# Designing a minibinder against an NTF2 family protein

The target is a nuclear transport factor 2 (NTF2) family protein from Actinomycetes, and the sequence used here may be just one domain of it. The binding site spans several strands, the neighboring loops and helices, and a stretch near the target's C-terminus.

Target sequence: MAFTLERLHDEDAITRLIFAYCTGIDSGNFDDTARLFTQGTWFLNPETPCSGFEAVSTFLHENVILYGDVPATRHTVSNIRIDISDDRSRAQVRSYVIVFQSVPGAAPHIMFQGAYDDTFARTNGQWHFHERRIETDGTADMSLHLKSVQAVGS

The binder has 63 residues, arranged as three helices and a short C-terminal tail.

Starting binder sequence: SERERRDRAMIKALRKMVRDALKNGDNPREAQKIALAAYRAVKRGGDEEAAREILKLLSVFQI

The two are predicted to dock like this:
């Protein structure tokens, strides 16, 4: 399917949603990230849907460790592949994610390596997250990022 | 009871495996796979408390 101005607009809108997820978390503005899922579901694992603003907001506020006002992370997303349906109502998106963390007094390190497997929907002319699933390829000491990880370790 | 002892031993082993994956990078995909299979087996058996404990272990692989 050749690119059109409509497809270019769709891809830009979807990409901005992907980046908003990252900037919301990294800036400590968890409700900005949670708002992206008002009509969507963030899967904490294959068996645990976290659907809607309140569920995502609660999870982030309860579990993400803050250093001052920020988690000291940088979510970086690359290799974004967007497949938009012919009627422009749905999109399937695959991307790589690498998360760096630099807690106060430490050099940056790669905390997480994996991929996002996302679907998006367009409702009343606006794109929004439908589902986000995460594939884990590698990890390094995630206990500095999530309180739930610390609970496993104790 | 023997079931309670077995379930506690299994959850303890799963917790250690998940901790090693998250802390040291030791086979995080395999840890998730084993924990998910254990969750599904315990869920089918109707042990809601054990299922809840394993589900917590599964929920730590998120970013």
């Amino acid at each position: 399917m050749a690119f059109t101005l409509e497809r270019l607009h769709d891809e830009d809108a979807i990409t901005r949603l992907i980046f908003a997820y990252c900037t919301g978390i990294d800036s400590g503005n968890f409700d900005d990230t949670a708002r992206l899922f008002t009509q969507g579901t963030w899967f904490l694992n294959p068996e645990t849907p976290c659907s809607g603003f309140e569920a995502v907001s609660t999870f982030l506020h309860e579990n993400v460790i803050l250093y001052g006002d920020v988690p000291a992370t940088r979510h970086t997303v690359s290799n974004i592949r967007i497949d938009i349906s012919d009627d422009r109502s749905r999109a399937q998106v695959r991307s790589y994610v690498i998360v760096f963390q630099s807690v106060p007094g430490a050099a940056p390190h790669i905390m997480f390596q994996g991929a996002y497997d996302d679907t998006f929907a367009r409702t009343n002319g606006q794109w929004h997250f439908h589902e986000r699933r995460i594939e884990t390829d590698g990890t390094a000491d995630m206990s500095l990022h999530l309180k739930s990880v610390q609970a496993v370790g104790s | 009871s023997e079931r309670e002892r077995r379930d506690r031993a299994m959850i303890k082993a799963l917790r250690k495996m998940v901790r090693d994956a998250l802390k040291n990078g030791d086979n995080p995909r395999e840890a998730q796979k084993i924990a998910l299979a254990a969750y599904r087996a315990v869920k089918r058996g109707g042990d809601e408390e054990a299922a809840r404990e394993i589900l917590k272990l599964l929920s730590v692989f998120q970013i």

All structures and binding outcomes here are predictions, with no experimental measurements behind them. Each design is made from, and compared with, the parent sequence, meaning the best one found up to that point.

## The binder's C-terminal end

Problem 1. What does S59R, late in binder helix 3, do to the complex?

Solution. S59R is predicted to leave stability about the same. Binder Ser59 hydrogen-bonds to target Asn45, but the arginine design cannot be placed on the target with confidence, so the fate of that bond is uncertain. The parent sequence stays.

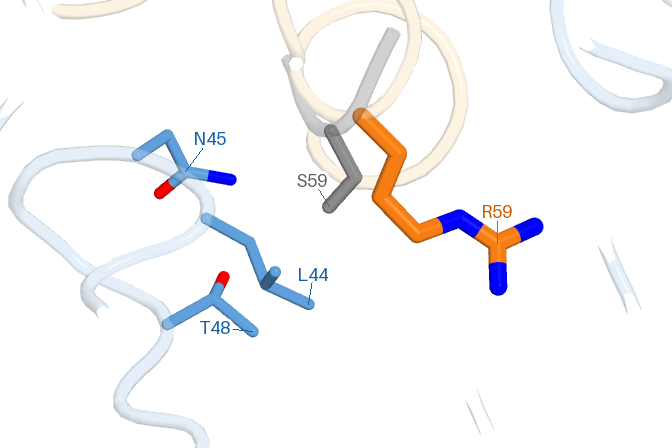
S59R near target Leu44, Asn45 and Thr48, with the old side chain in gray, the new one in orange and target residues in blue. Each close-up shows one of several predicted models, with close polar atoms joined by dashes; the discussion ignores those that don't recur across predictions.

Problem 2. How does the binder respond to L36Y in helix 2 together with I63K in the tail?

Solution. The pair is predicted to destabilize the complex and is dropped. In the parent sequence, Leu36 rests against target Pro46 and Glu47. Binder Ile63 sits among target Val99, Phe112 and Met142, with its backbone hydrogen-bonded to Tyr21 and Tyr116. The new design has no reliable pose. A charged lysine may suit that oily pocket poorly, or tyrosine may crowd position 36, but the effects cannot be separated.

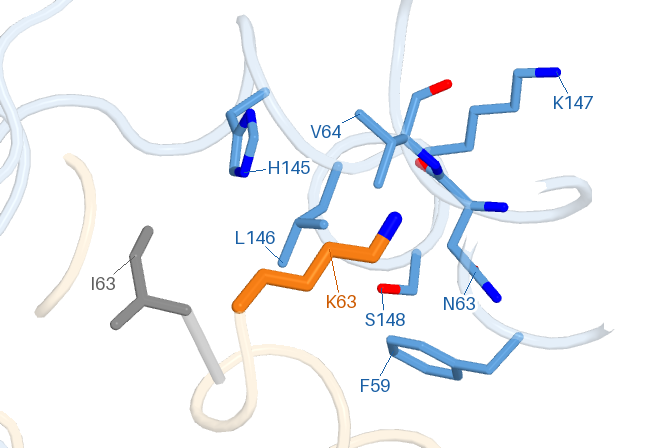
I63K, laid onto the earlier design's pose, with target Phe59, His145 and Leu146 among the residues drawn.

Problem 3. What follows from I63M at the binder's last residue?

Solution. Predicted stability hardly moves. Methionine keeps the backbone bonds to target Tyr21 and Tyr116, adds one to His75, and still touches Val99 and Phe112. It trades Met142 for Met111 and His145. The pocket seems to accept a flexible hydrophobic chain without rewarding it, and Ile63 stays.

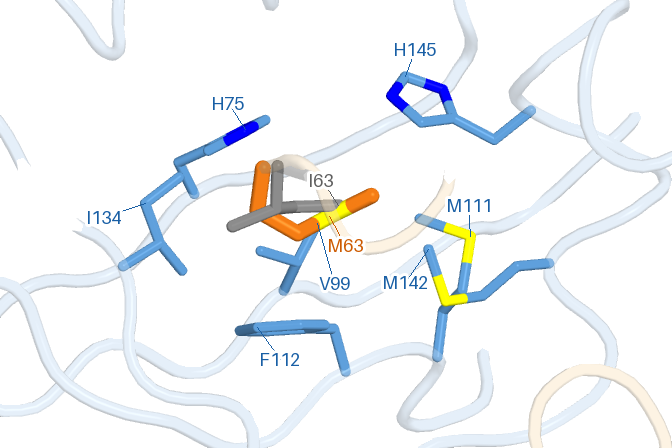
I63M among target His75, Val99, Met111, Phe112 and His145.

Problem 4. One residue earlier in the tail, what is the effect of Q62T?

Solution. This edit is predicted to stabilize the complex. Binder Gln62 lies against target Leu44 and hydrogen-bonds to its backbone. Threonine still touches Leu44, bonds to Trp42 instead, and gains contact with target Phe59. Its short, branched side chain offers both a hydroxyl and a methyl group, which plausibly suits this largely hydrophobic patch. Although binder Arg15 loses contact with target Val152, Q62T joins the parent sequence.

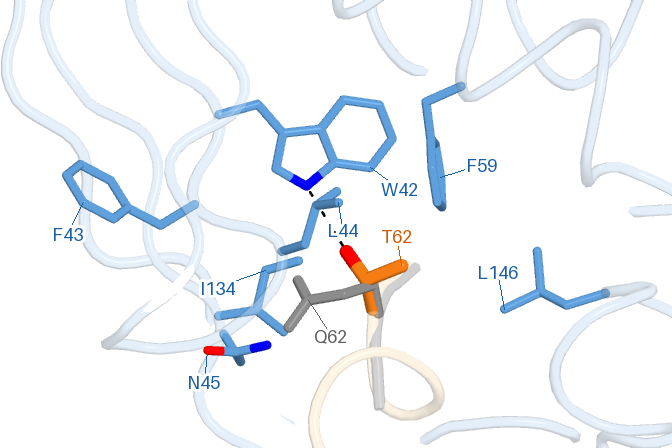
Q62T beside target Trp42, Leu44 and Phe59.

Problem 5. What happens when V60G removes a side chain at the end of helix 3?

Solution. V60G is predicted to stabilize the complex and is carried forward. Binder Val60 packs against target Ser148 and Val149, whereas glycine only grazes that area. Elsewhere in the binder, Arg15 regains target Val152 and Phe61 meets target Thr136, while Ser59 loses its bond to target Asn45. Less bulk or a freer backbone may let the tail settle better, repaying the lost packing.

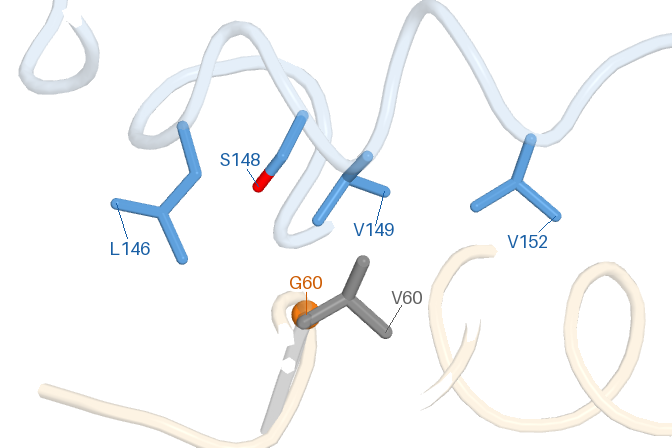
V60G near target Leu146, Ser148, Val149 and Val152.

## The turn between helices 1 and 2

Problem 6. How do K23H, at the end of helix 1, and G25I, in the following loop, affect the complex?

Solution. Together they are predicted to destabilize it, and neither is kept. Binder Lys23 makes a backbone-to-backbone hydrogen bond with target Asp141 and touches Ser143 and Val149, but histidine merely brushes Thr139 and Asp141. Binder Gly25 lightly touches target Thr139, and isoleucine finds no steady partner.

Nearby, binder Leu22 loses its backbone bond to target Met142, and binder Pro28 leaves Gly138 and Thr139. New polar links form, from binder Leu22, Arg29 and Ser59 to target Thr139, Glu135 and Asn45 respectively, but apparently do not compensate. The turn seems to shift, and either edit could be responsible.

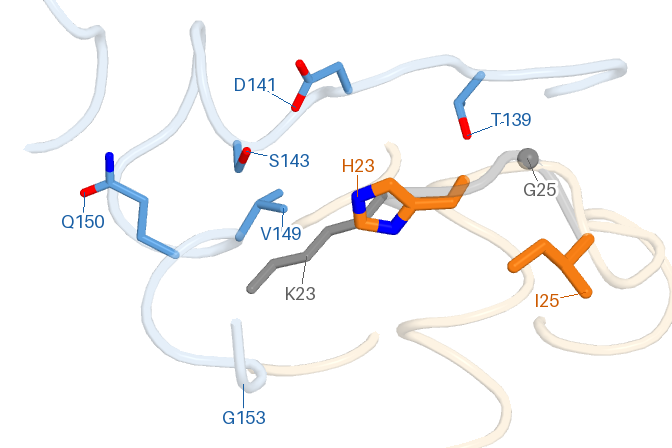
K23H and G25I near target Thr139, Asp141, Ser143 and Val149.

Problem 7. What does P28L do at the start of helix 2?

Solution. A large destabilization is predicted, so proline stays. Binder Pro28 fits against target Gly138 and Thr139, while the leucine design has no dependable placement. Proline is compact and restricts the backbone at a helix start, so leucine may both loosen the turn and crowd the target strand.

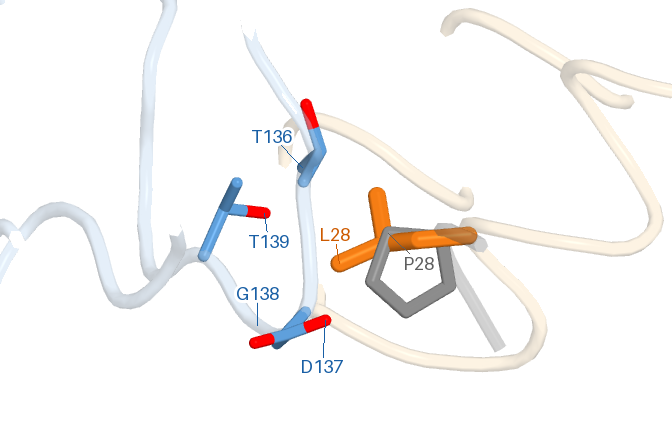
P28L beside the target stretch from Thr136 to Thr139.

## The tail and helix 3

Problem 8. What comes of putting a polar residue at the binder's tip with I63N?

Solution. The complex is predicted to be about as stable as before. In the current parent sequence, Ile63 packs against target Val99, Phe112 and Ile134, and its backbone bonds to Tyr21. Asparagine keeps that packing, hydrogen-bonds to Tyr21 and Tyr116, and makes backbone bonds to His75 and His145. Binder Arg29 gains contact with target Asp137, while binder Arg15 loses Val152. The added bonds may only repay the cost of taking an amide out of water. Ile63 is retained.

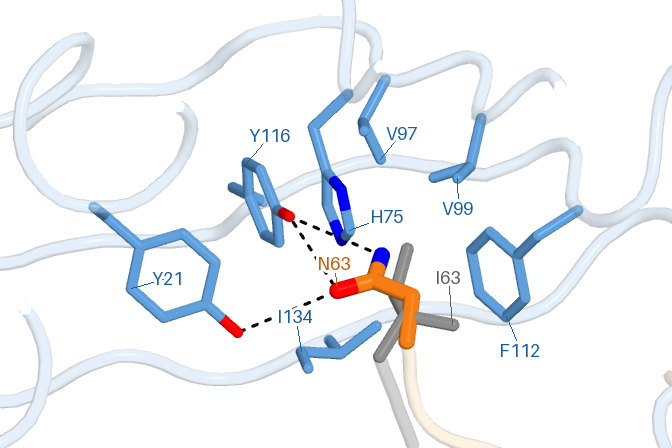
I63N among target Tyr21, His75, Val99, Phe112, Tyr116 and Ile134.

Problem 9. How does the combination of Y39H in helix 2 and I63F in the tail fare?

Solution. It is predicted to destabilize the complex strongly and is discarded. Binder His39 touches target Glu47 just as tyrosine does. Phe63 keeps the backbone bond to target Tyr21 and contact with Val99 and Phe112, giving up Ile134 for His75, Met111, Met142 and His145. Binder Arg29 and Arg40 also gain packing. These contacts do not explain the loss. The ring may strain the pocket, or histidine may support the binder's fold less well.

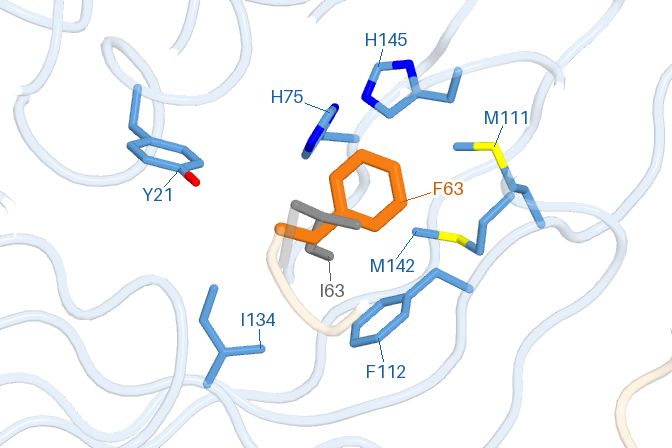
I63F among target Tyr21, His75, Met111, Phe112, Met142 and His145.

Problem 10. What is the result of T62R in the tail?

Solution. T62R is predicted to destabilize the complex severely, and Thr62 remains. Threonine nestles against target Leu44 and Phe59, whereas the arginine design yields no trustworthy pose. Since threonine also outperforms glutamine here, the patch probably prefers a compact side chain to a long polar or charged one.

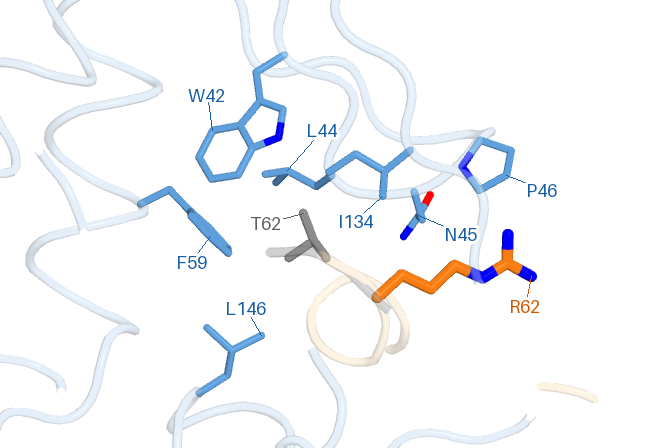
T62R near target Trp42, Leu44, Phe59 and Ile134.

Problem 11. What happens with L57S in helix 3 plus I63Y in the tail?

Solution. The prediction is a much less stable complex, so both edits are left behind. Binder Leu57 normally covers target Val152, and Ile63 occupies the pocket at Val99, Phe112 and Ile134. The edited binder's position is uncertain. Serine removes hydrophobic surface while tyrosine adds bulk in the pocket, and either could account for the result.

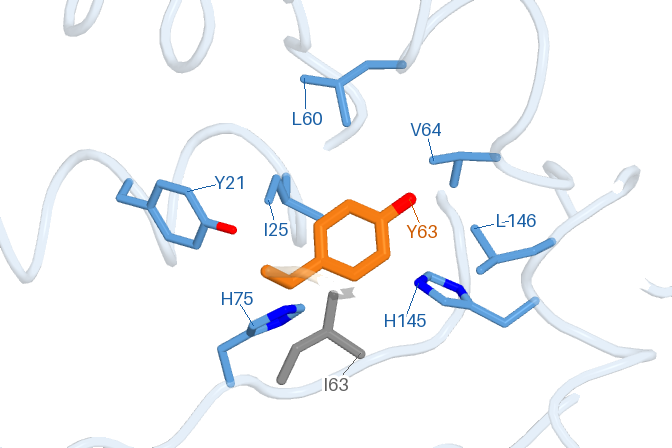
I63Y with target Tyr21, His75, His145 and Leu146.

Problem 12. What does L57E do as a single edit in helix 3?

Solution. It is predicted to destabilize the complex greatly and is not kept. No reliable pose remains to show what replaces the contact between binder Leu57 and target Val152. A carboxylate is a poor partner for valine, so position 57 probably needs hydrophobic character. That reading also fits the design containing Ser57.

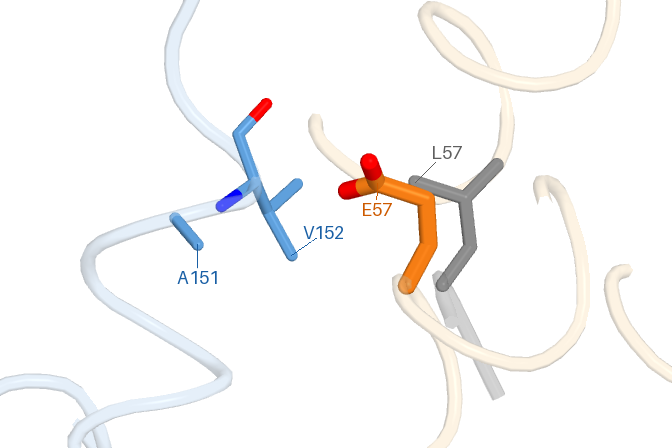
L57E, laid onto the earlier design's pose, beside target Ala151 and Val152.

Problem 13. Also in helix 3, how does S59N change the complex?

Solution. The model predicts that S59N stabilizes it, and the edit enters the parent sequence. Binder Ser59 by now only skims the target. Asparagine restores the hydrogen bond to target Asn45 and packs against Leu44. The backbones of binder Leu55 and Gly25 gain bonds to target Asn45 and Thr139 respectively, although binder Pro28 loses contact with Thr139. The amide seems to have the right reach, whereas the much longer arginine brought no gain in an earlier parent sequence.

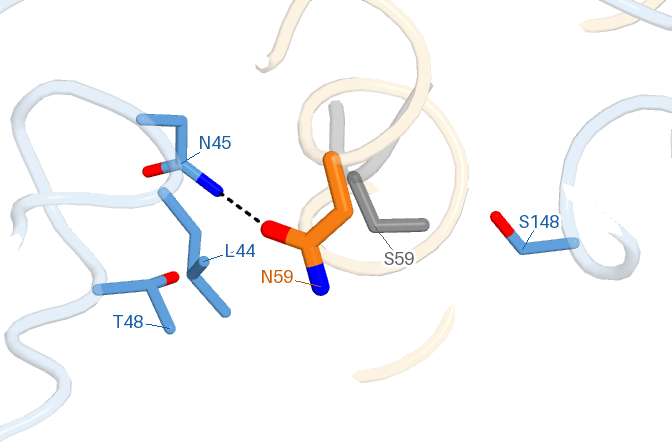
S59N near target Leu44, Asn45, Thr48 and Ser148.

## Along the three helices

Problem 14. What is the effect of I11V and M17I, both in helix 1?

Solution. The pair is predicted to stabilize the complex, and both edits are carried forward. Neither position touches the target steadily, before or after. Binder Thr62 gains packing against target Trp42, while binder Gly25 loses its bond to Thr139 and binder Phe61 leaves Thr136. The contacts offer no clear explanation. A change in the binder's own packing is possible, but neither edit can be credited alone.

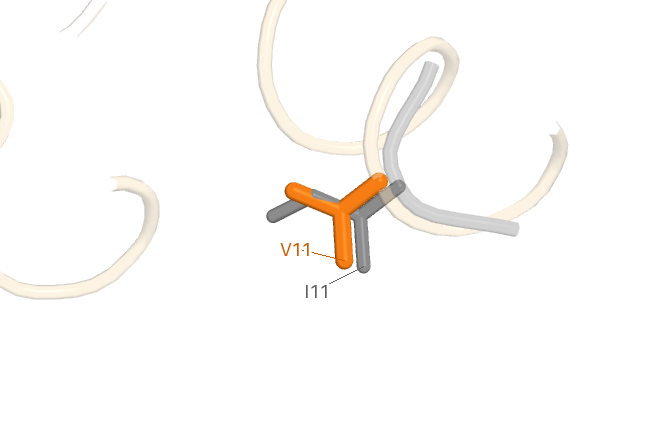
I11V, with no target residue close enough to be drawn.

Problem 15. How does the complex respond to L55K in helix 3?

Solution. Predicted stability falls sharply, so Leu55 stays. Binder Leu55 bonds to target Asn45 through its backbone, which lysine could also do in principle, yet the design cannot be confidently placed. The leucine side chain may help hold the binder's helices in position, an inference that the target contacts cannot confirm.

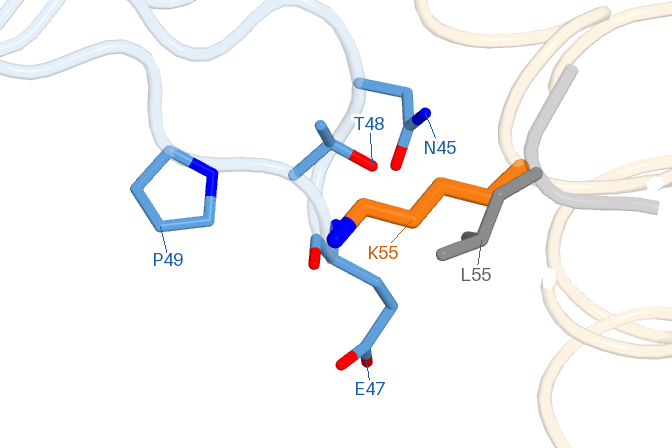
L55K, laid onto the earlier design's pose, near target Asn45, Glu47, Thr48 and Pro49.

Problem 16. What does L36A do in the middle of helix 2?

Solution. L36A is predicted to destabilize the complex substantially and is rejected. Binder Leu36 packs against target Pro46 and Glu47, while alanine scarcely reaches Glu47 and loses Pro46. This loop appears to need a larger hydrophobic partner. Size alone may not suffice, since the design containing Tyr36 also fares worse, though that result is mixed with I63K.

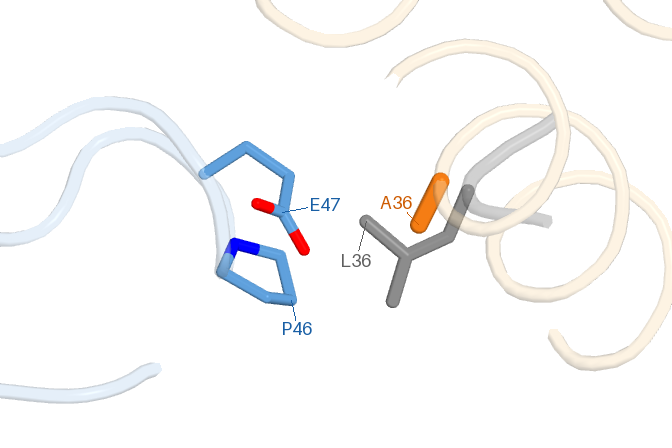
L36A beside target Pro46 and Glu47.

## The whole interface

The best design overall is the one from Problem 14, carrying I11V, M17I, S59N, V60G and Q62T. It is predicted to form a far more stable complex than the starting binder, and its interface is modelled with confidence.

Final binder sequence: SERERRDRAMVKALRKIVRDALKNGDNPREAQKIALAAYRAVKRGGDEEAAREILKLLNGFTI

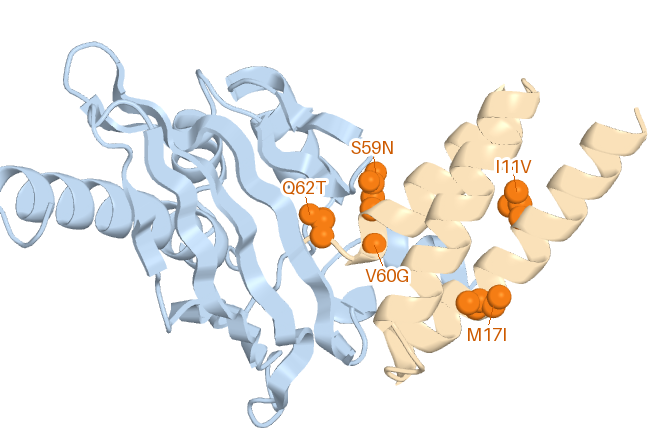
The whole final complex, with the target in pale blue, the binder in pale orange and side chains that differ from the start as orange spheres.

## What this target wants from a binder

At the binder's tail, the predictions favor a medium-sized residue at position 63, reaching target Val99, Phe112 and Ile134 while its backbone bonds to Tyr21 and Tyr116. Isoleucine, methionine and asparagine perform similarly. Just before it, they favor a compact threonine at 62 against target Trp42, Leu44 and Phe59, glycine at 60, and asparagine at 59 to pair with target Asn45.

Along the helices, the predictions favor leucine at 36 against target Pro46 and Glu47, leucine at 57 against Val152, and leucine at 55. They also favor preserving the turn, where binder Leu22 and Lys23 make backbone bonds around target Asp141 and Pro28 meets Gly138. Valine at 11 and isoleucine at 17 help as a pair. Binder Arg29 and Arg40 form salt bridges to target Asp137 and Glu47, and binder Gln32 bonds to Thr136, though no design tests these positions.

The predictions argue against glutamate at 57, lysine at 55, arginine at 62, alanine at 36 and leucine at 28. Lysine or an aromatic ring at 63 is suspect, but each appears only alongside another edit. Throughout, a good local fit seems to matter more than simply adding contacts.